Interviewer: The target is a DUF6922 domain-containing protein from the Microgenomates group.

Target sequence: MRSSQNKIPPFLQGVLWSTKIENLDPRDDKIYIINQVLSYGSLSMIKWLFQTYPKETICDVFLHHPIKDYFPSRFNLVKNYLLKLENRNLDPKSYVKNIPRNFR

Starting binder: DLYELLLEFLKENYPDEAEDAIEDAEDDENYEDELAMAAIAVLKSKDGGREVLRQFIEKAKERGGEDTEDFEFFLN

Here is the predicted structure of the unmutated complex.
């Protein structure tokens, strides 16, 4: 059954650029996958994410394993409208990019 | 395409917020995706914005847009 071991759709490769999808496991690499899709994913990719992982798992990764890669609007969408965390006091500095290409 | 239509609906209903969304997205290689996310966030934050999103989806379906399922997911 090795030919079907990749459970991650190929269309996700565009946001999972750190490694080939063939090397990723949806369980072992969930933190990376969730973070990349939330911060960079298309609408289709985010839909796949919520159809693939329980919302509780996505929320746990977002809260406890933040990455600093979000545009402000994306952070607001994910926090307040996808995960409904509008009542949580989260520091945007842990999530929102400072200045892209900060190095001259 | 659908992202340009969404932006038209945002500009017609919330022009100041549309300008902000365009500025937020313009430095991203994935400009269209970021613009769509910003537009959805603006629409979901506004009274009546959910109706604007529904009208956009209806118009997109009239044009034969096949990708409306993604936007419908975010409507709910």
């Amino acid at each position: 059954m090795r030919s079907s071991q990749n459970k991650i759709p190929p269309f996700l490769q565009g946001v999972l650029w750190s490694t080939k999808i063939e090397n990723l496991d949806p369980r072992d690499d969930k933190i990376y996958i969730i973070n990349q899709v939330l911060s960079y994913g298309s609408l289709s990719m985010i839909k796949w994410l919520f159809q693939t992982y329980p919302k509780e798992t996505i929320c746990d990764v977002f809260l406890h394993h933040p990455i600093k890669d979000y545009f402000p609007s994306r952070f607001n969408l994910v926090k307040n409208y996808l995960l409904k965390l509008e009542n949580r006091n989260l520091d945007p500095k842990s999530y929102v990019k400072n200045i892209p290409r900060n190095f001259r | 395409d659908l992202y340009e239509l969404l932006l038209e609906f945002l500009k017609e209903n919330y022009p100041d917020e549309a300008e902000d969304a365009i500025e937020d997205a313009e430095d991203d290689e994935n400009y269209e995706d970021e613009l769509a996310m910003a537009a959805i966030a603006v629409l979901k934050s506004k009274d009546g914005g959910r109706e604007v999103l529904r009208q956009f989806i209806e118009k997109a379906k009239e044009r034969g847009g096949e990708d409306t399922e993604d936007f419908e997911f975010f409507l709910n």

Designer: Every structure here is computed rather than measured, as is every judgment that a change strengthens, weakens or preserves binding.

Interviewer: Before I order the binder with glutamine in place of Asp28, tell me: does it hurt binding?

Designer: No, it's predicted to be essentially neutral. Either side chain rests against the target's Phe71 from a binder loop, so the charge seems to matter little. The binder's Met37 loses touch with the target's Arg74, at no evident cost. The parent sequence, meaning the best design so far, stays as it is.

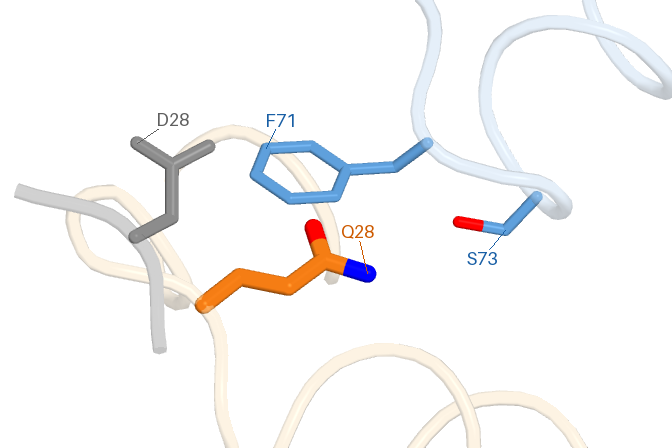
Glutamine in place of Asp28 near the target's Phe71 and Ser73, with the old side chain gray, the new one orange and target residues blue. Only one of the repeated predictions is pictured each time, with dashes for its possible hydrogen bonds; the text goes by what most predictions agree on, which may be fewer bonds.

Interviewer: What's your verdict on glutamine in place of Glu69: a help, a hindrance or neither?

Designer: Neither, in the prediction. This position in the binder's fifth helix only grazes the target's Lys47, before and after. So marginal a contact probably gains little from a negative charge. Glu69 stays.

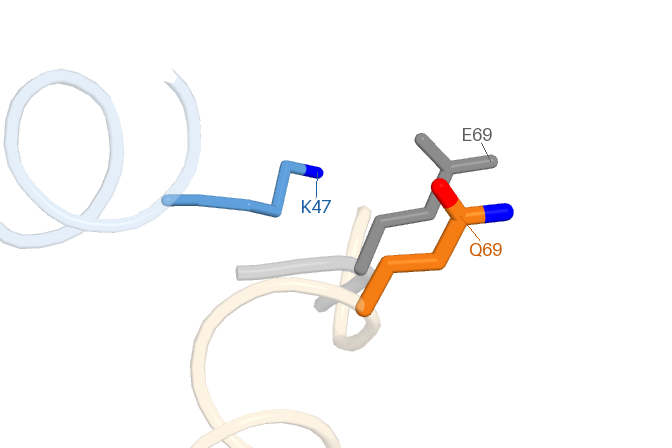
Glutamine in place of Glu69, with the target's Lys47.

Interviewer: Estimate whether leucine in place of Phe73 improves, impairs or maintains binding.

Designer: It likely impairs it. Phe73, also in the fifth helix, lies against the target's Lys47, and with leucine the binder has no reliable modelled placement. A lysine's long hydrocarbon stem can pack against a flat ring, which leucine may replace poorly. We keep Phe73.

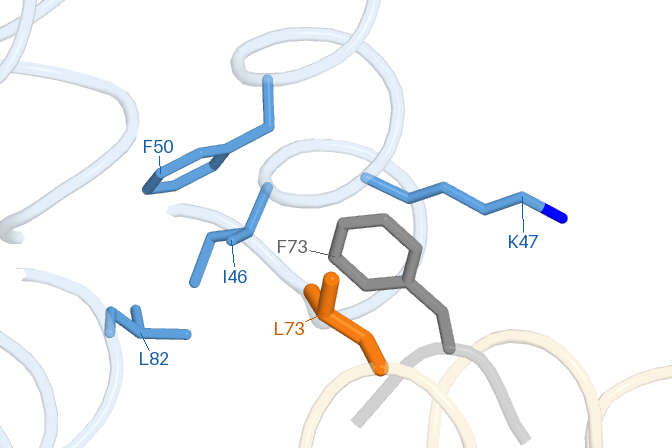
Leucine in place of Phe73, with the target's Ile46, Lys47, Phe50 and Leu82.

Interviewer: How's binding affected by serine in place of Met37 together with glutamate in place of Phe73?

Designer: Very negatively, by prediction, and the pair is dropped. Met37 reaches from the binder's third helix to the target's Leu43, Ile46, Arg74 and Leu77. The variant has no trustworthy pose, plausibly because polar groups replace greasy ones at both sites, but I can't divide the blame.

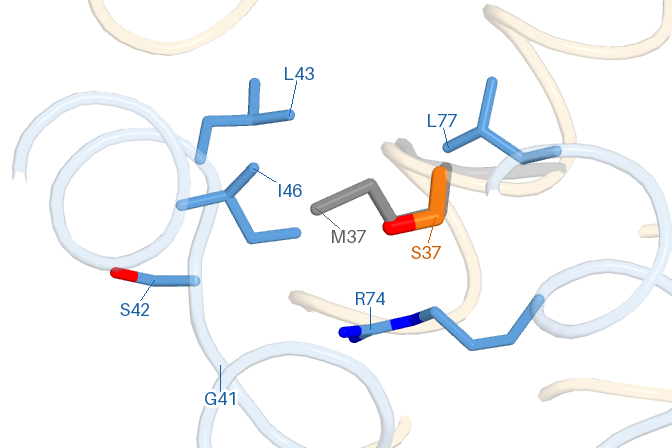
Serine in place of Met37, laid onto the earlier pose, with the target's Leu43, Ile46, Arg74 and Leu77.

Interviewer: Would alanine in place of Asp28 hurt binding?

Designer: No, it's actually predicted to help. Alanine touches the target's Phe71 just as aspartate did, so the contacts alone don't explain the gain. Since glutamine made no difference, removing the charge seems insufficient; a small nonpolar group may simply sit more comfortably beside the ring. Ala28 enters the parent sequence.

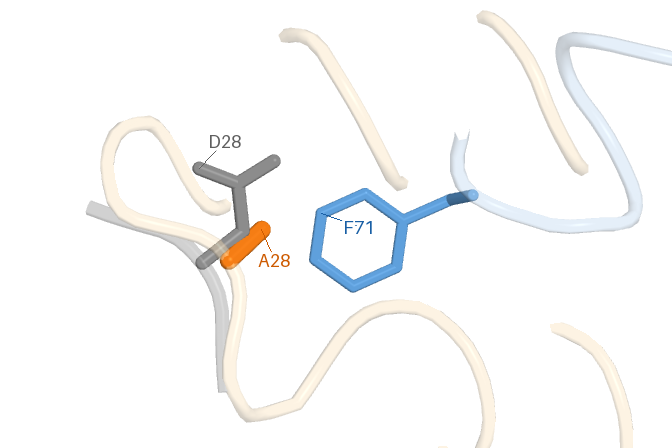
Alanine in place of Asp28, with the target's Phe71.

Interviewer: And your verdict on leucine in place of Met37, with serine in place of Ala38?

Designer: A predicted hindrance, so neither is kept. Leucine holds on to the target's Leu43 and Ile46 but gives up Ser42, Arg74 and Leu77, and the binder's Ala28 leaves the target's Phe71. Position 38 only brushes the target, at Ser73 before and Leu77 after. I suspect branched leucine lacks methionine's reach, though the serine could contribute.

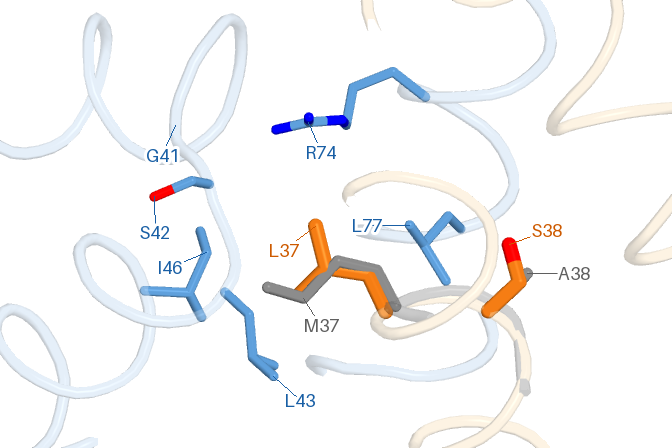
Leucine in place of Met37 and serine in place of Ala38, with the old binder laid onto the new pose near the target's Ser42, Leu43, Ile46, Arg74 and Leu77.

Interviewer: Estimate the effect of glutamate in place of Asp24 plus isoleucine in place of Phe74.

Designer: They likely maintain binding. Asp24, in the second helix, hardly reaches the target's Phe71, whereas glutamate lies against Phe71, Pro72 and Ser73 and hydrogen-bonds to that serine. In the fifth helix, isoleucine keeps the target's Leu43 and Leu82 but loses Ile46. Neighboring contacts shift too, and gains may be offsetting losses. The parent sequence is unchanged.

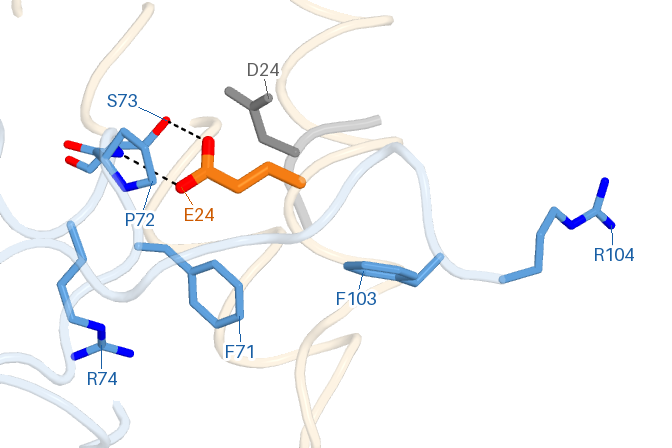
Glutamate in place of Asp24, with the target's Phe71, Pro72, Ser73 and Arg74.

Interviewer: How's binding affected by isoleucine in place of Phe74 alone?

Designer: Negatively, in the model. Isoleucine touches the target's Leu43, Leu77 and Leu82 but again misses Ile46, and the binder's Ile40 comes away from Leu43. New contacts from the binder's Asp24 and Asp27 to the target's Phe71 don't compensate. The larger ring probably fills this hydrophobic patch better, so Phe74 stays.

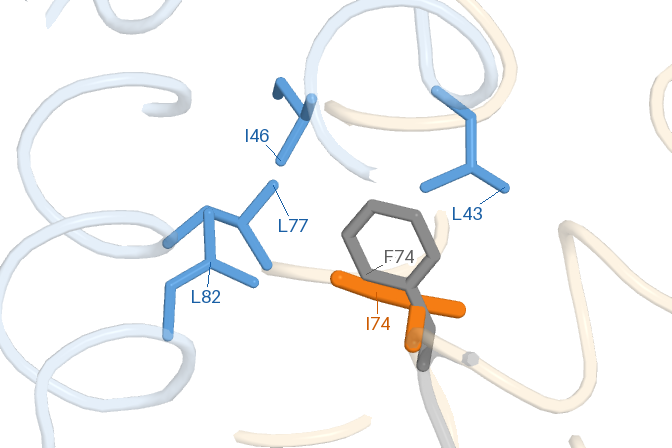
Isoleucine in place of Phe74, with the target's Leu43, Ile46, Leu77 and Leu82.

Interviewer: Before glutamate in place of Asp24 goes on the order sheet by itself, does it hurt?

Designer: No, it's predicted to help a great deal. The charge is the same, but an extra methylene apparently lets the side chain lie along the target's Phe71, Pro72 and Ser73, and hydrogen-bond to both the backbone and side chain of Ser73. The binder's Asp27 also meets the target's Phe71. Isoleucine at 74 evidently masked this benefit earlier. Glu24 joins Ala28 in the parent sequence.

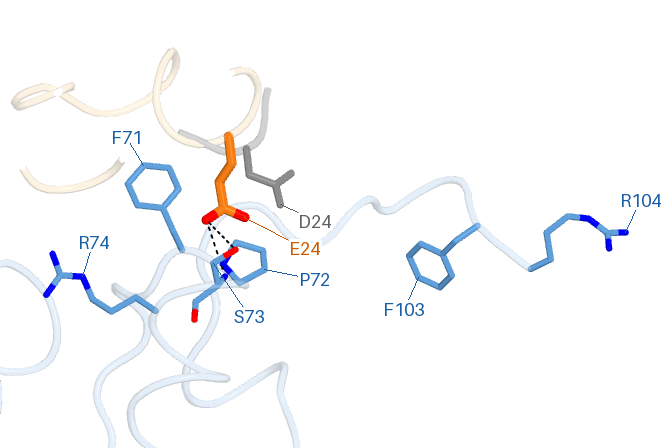
Glutamate in place of Asp24 as a single substitution, with the target's Phe71, Pro72, Ser73 and Arg74.

Interviewer: Is tyrosine in place of Glu69 a help, a hindrance or neither?

Designer: Neither, really, as computed. Tyrosine skims the target's Lys47 as glutamate did, and a contact between the binder's Ser45 and the target's Tyr81 disappears. This position seems indifferent to charged, amide or aromatic side chains. We leave Glu69.

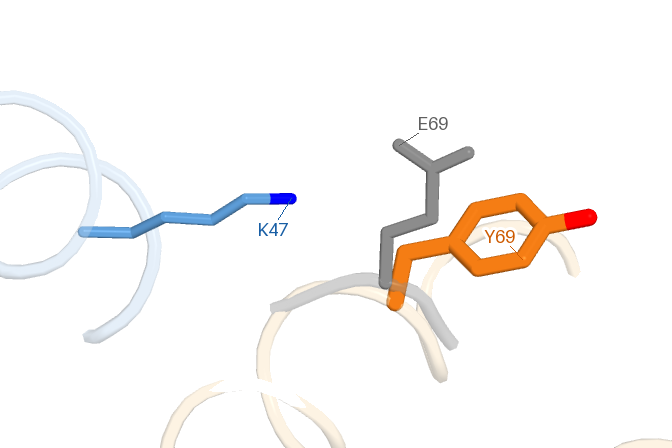
Tyrosine in place of Glu69, with the target's Lys47.

Interviewer: What's your estimate for isoleucine in place of Ala28 with tryptophan in place of Glu34?

Designer: They likely impair binding severely, and are discarded. Glu34, in the third helix, touches the target's Phe71 and forms a salt bridge with Arg74; tryptophan merely leans on Arg74. Isoleucine still meets the target's Phe71, but the binder's Glu24 and Asp27 lose it, and Glu24 loses its bond to the Ser73 backbone. Crowding and the missing charge pair could both matter.

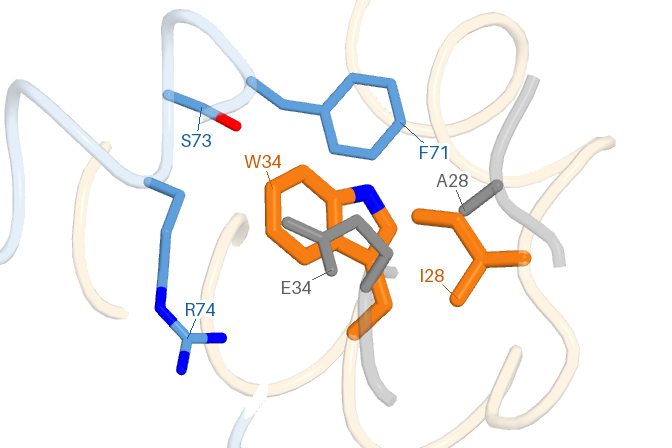
Tryptophan in place of Glu34 and isoleucine in place of Ala28, with the target's Phe71, Ser73 and Arg74.

Interviewer: How's binding affected by tyrosine in place of Asp33 and glutamate in place of Met37?

Designer: Very negatively, according to the prediction, with no dependable pose. In the parent sequence, which stands, Asp33 in the third helix touches the target's Ser42, while Met37 covers Ser42, Leu43, Ile46 and Arg74. Burying a carboxylate against leucine and isoleucine should be costly, although the tyrosine's share is unknown.

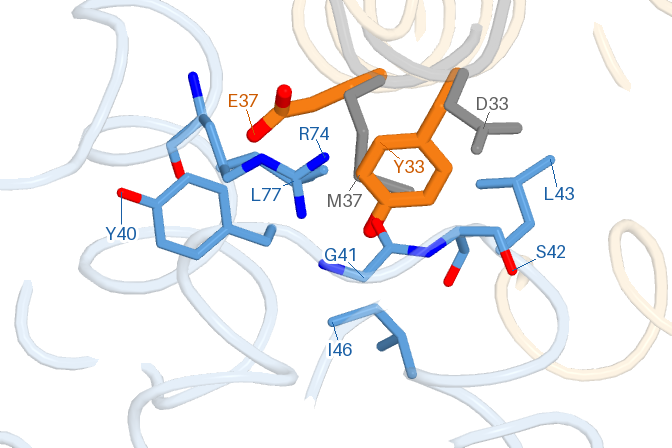
Glutamate in place of Met37 and tyrosine in place of Asp33, laid onto the earlier pose, with the target's Ser42, Leu43, Ile46 and Arg74.

Interviewer: Suppose I order aspartate in place of Ala41 with leucine in place of Lys44. Does binding suffer?

Designer: No, it's expected to improve. Both sit in the third helix. Aspartate keeps alanine's contacts with the target's Ser73 and Leu77, and adds hydrogen bonds to Asn76 and the Leu77 backbone. Leucine rests on the target's Tyr81 as lysine did, offering the ring a wholly nonpolar partner. The binder's Phe74 gains the target's Leu77, though the binder's Arg50 comes near the like-charged Lys84. Either substitution could be responsible, and both enter the parent sequence.

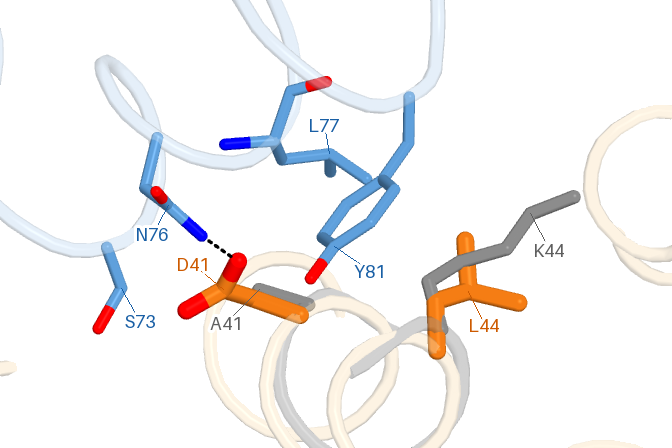
Aspartate in place of Ala41 and leucine in place of Lys44, with the target's Ser73, Asn76, Leu77 and Tyr81.

Interviewer: Could you give me a verdict on arginine in place of Asp33?

Designer: Neither help nor hindrance, by prediction. Arginine keeps the target's Ser42, adds Gly41 and hydrogen-bonds to the backbone of Tyr40, while the binder's Ala36 slips off the target's Leu43. The position apparently accepts either charge, and an added hydrogen bond needn't bring a net gain. Asp33 remains.

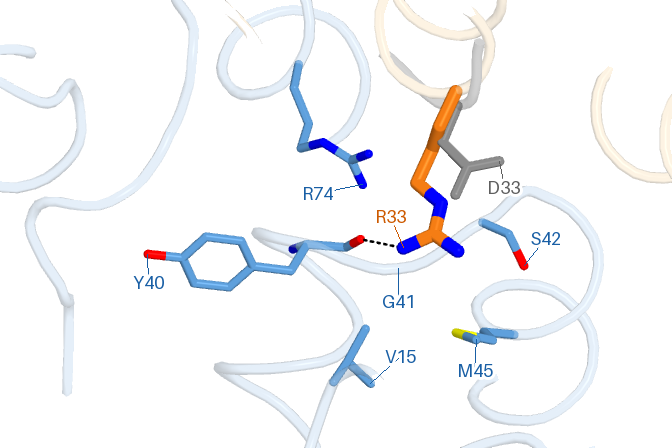
Arginine in place of Asp33, with the target's Tyr40, Gly41 and Ser42.

Interviewer: Estimate what tryptophan in place of Met37 and tyrosine in place of Phe74 do together.

Designer: They likely impair binding badly. Tryptophan keeps most of methionine's partners, reaches the target's Leu82 and hydrogen-bonds to the Gly41 backbone. Tyrosine bonds to the target's Leu43 backbone but loses Leu77, and the binder's Asp41 loses its bond to the Leu77 backbone. The contacts hardly explain so large a drop; perhaps the bulkier, more polar pair overfills the patch they share. Neither is kept.

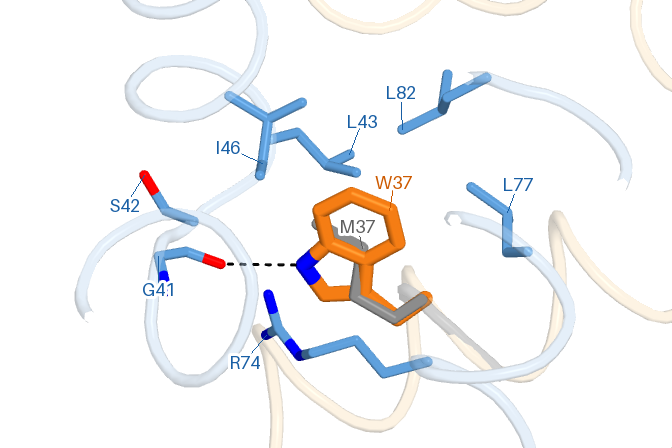
Tryptophan in place of Met37, with the target's Gly41, Leu43, Ile46, Arg74, Leu77 and Leu82.

Interviewer: How does isoleucine in place of Phe74 affect binding in the current parent sequence?

Designer: Negatively again, in the model. Phenylalanine spans the target's Leu43, Ile46, Leu77 and Leu82, while isoleucine reaches only Leu43, which the binder's Ala36 no longer touches. Being hydrophobic seems insufficient without the ring's size and shape. Phe74 stays.

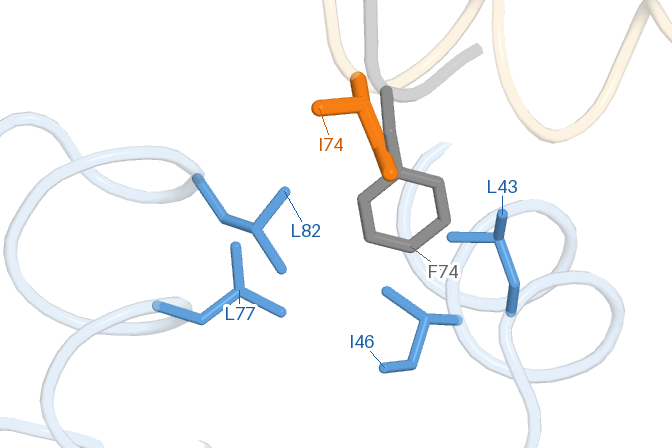
Isoleucine in place of Phe74, shown with the target's Leu43, Ile46, Leu77 and Leu82.

Interviewer: Would ordering arginine in place of Asn13 cost me any binding?

Designer: No, it's computed to be essentially neutral. Neither residue makes a lasting contact with the target from this spot in the first helix, which presumably explains it. We keep Asn13.

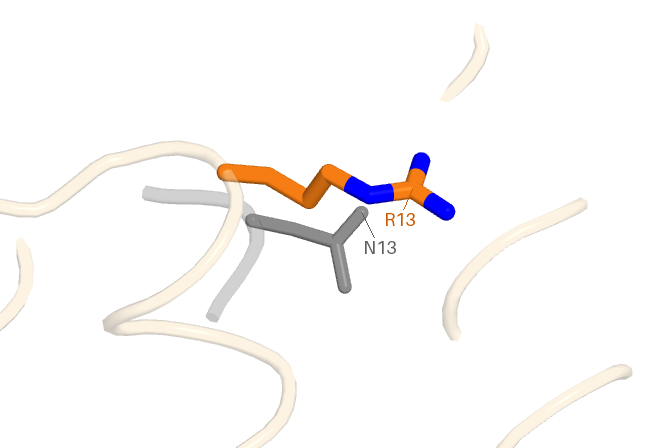
Arginine in place of Asn13, with no target residue close enough to be drawn.

Interviewer: Valine in place of Ile40: help, hindrance or neither?

Designer: Neither, the prediction says. Isoleucine, in the third helix, touches the target's Leu43 and Leu77, and the shorter valine retains only Leu77. Other binder residues also cover Leu43, which may make the loss affordable. Ile40 stays.

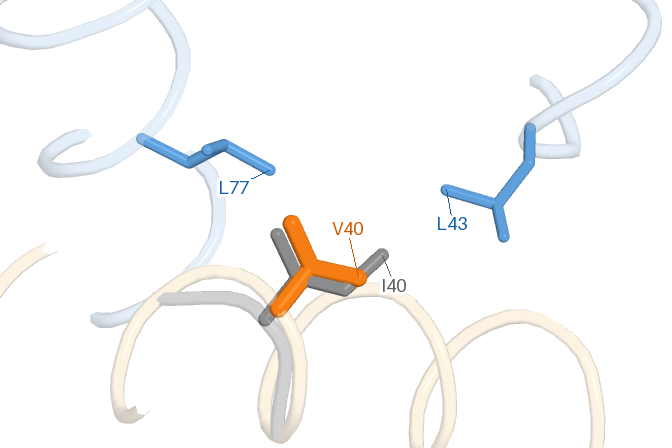
Valine in place of Ile40, with the target's Leu43 and Leu77.

Interviewer: Estimate whether phenylalanine in place of Glu34 improves, impairs or maintains binding.

Designer: It likely impairs it. The ring lies against the target's Tyr40 and Phe71 but forfeits the salt bridge to Arg74. The binder's Glu24, Ala36 and Ile40 each lose some packing, although its Asn76 gains a backbone hydrogen bond to the target's Lys84. Tryptophan here also lost the salt bridge, so I infer that the charge pair is worth more than aromatic packing. Glu34 is retained.

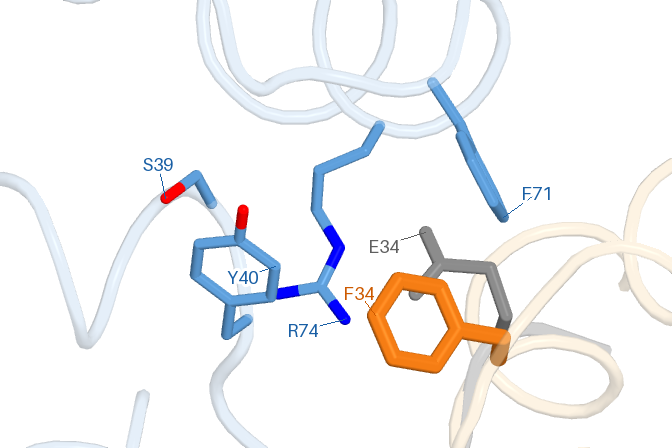
Phenylalanine in place of Glu34, with the target's Tyr40, Phe71 and Arg74.

Interviewer: Which design comes out best overall?

Designer: The one carrying Glu24, Ala28, Asp41 and Leu44. It is predicted to bind far better than the starting binder, with a confidently modelled interface.

Final binder: DLYELLLEFLKENYPDEAEDAIEEAEDAENYEDELAMAAIDVLLSKDGGREVLRQFIEKAKERGGEDTEDFEFFLN

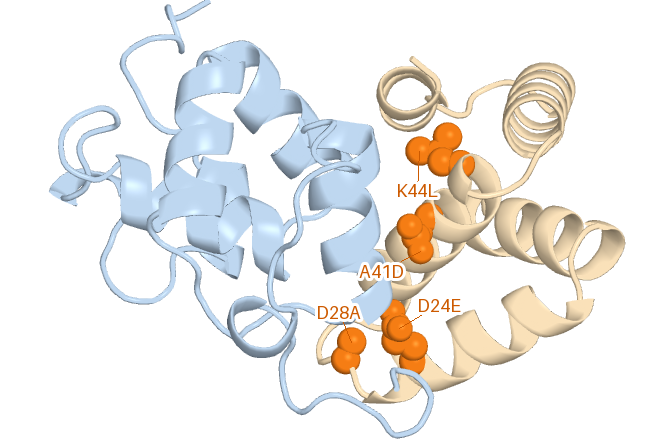
The whole final complex, with the target pale blue, the binder pale orange and the side chains that differ from the start as orange spheres.

Interviewer: So what does this target want from a binder?

Designer: The predictions favor well-fitted hydrophobic cover for the target's Leu43, Ile46, Leu77 and Leu82. On the binder, that means an aromatic Phe74 and probably a long, flexible Met37, although methionine was only ever replaced alongside another substitution. They also favor the binder's Phe73, which ends up against the target's Lys47 and Phe50.

Around that core, they favor polar groups that reach specific partners: the binder's Glu24 to the target's Ser73, and Glu34 to Arg74. Small Ala28 suits the target's Phe71, and Asp41 and Leu44 are favored as a pair, facing the target's Asn76, Leu77 and Tyr81. Binder positions 13, 33, 40 and 69 tolerate the single substitutions tried.

The predictions argue against trading the rings at binder positions 73 and 74 for smaller aliphatic side chains, replacing Glu34 with an aromatic residue, or making the core more polar or bulkier, even when that adds hydrogen bonds.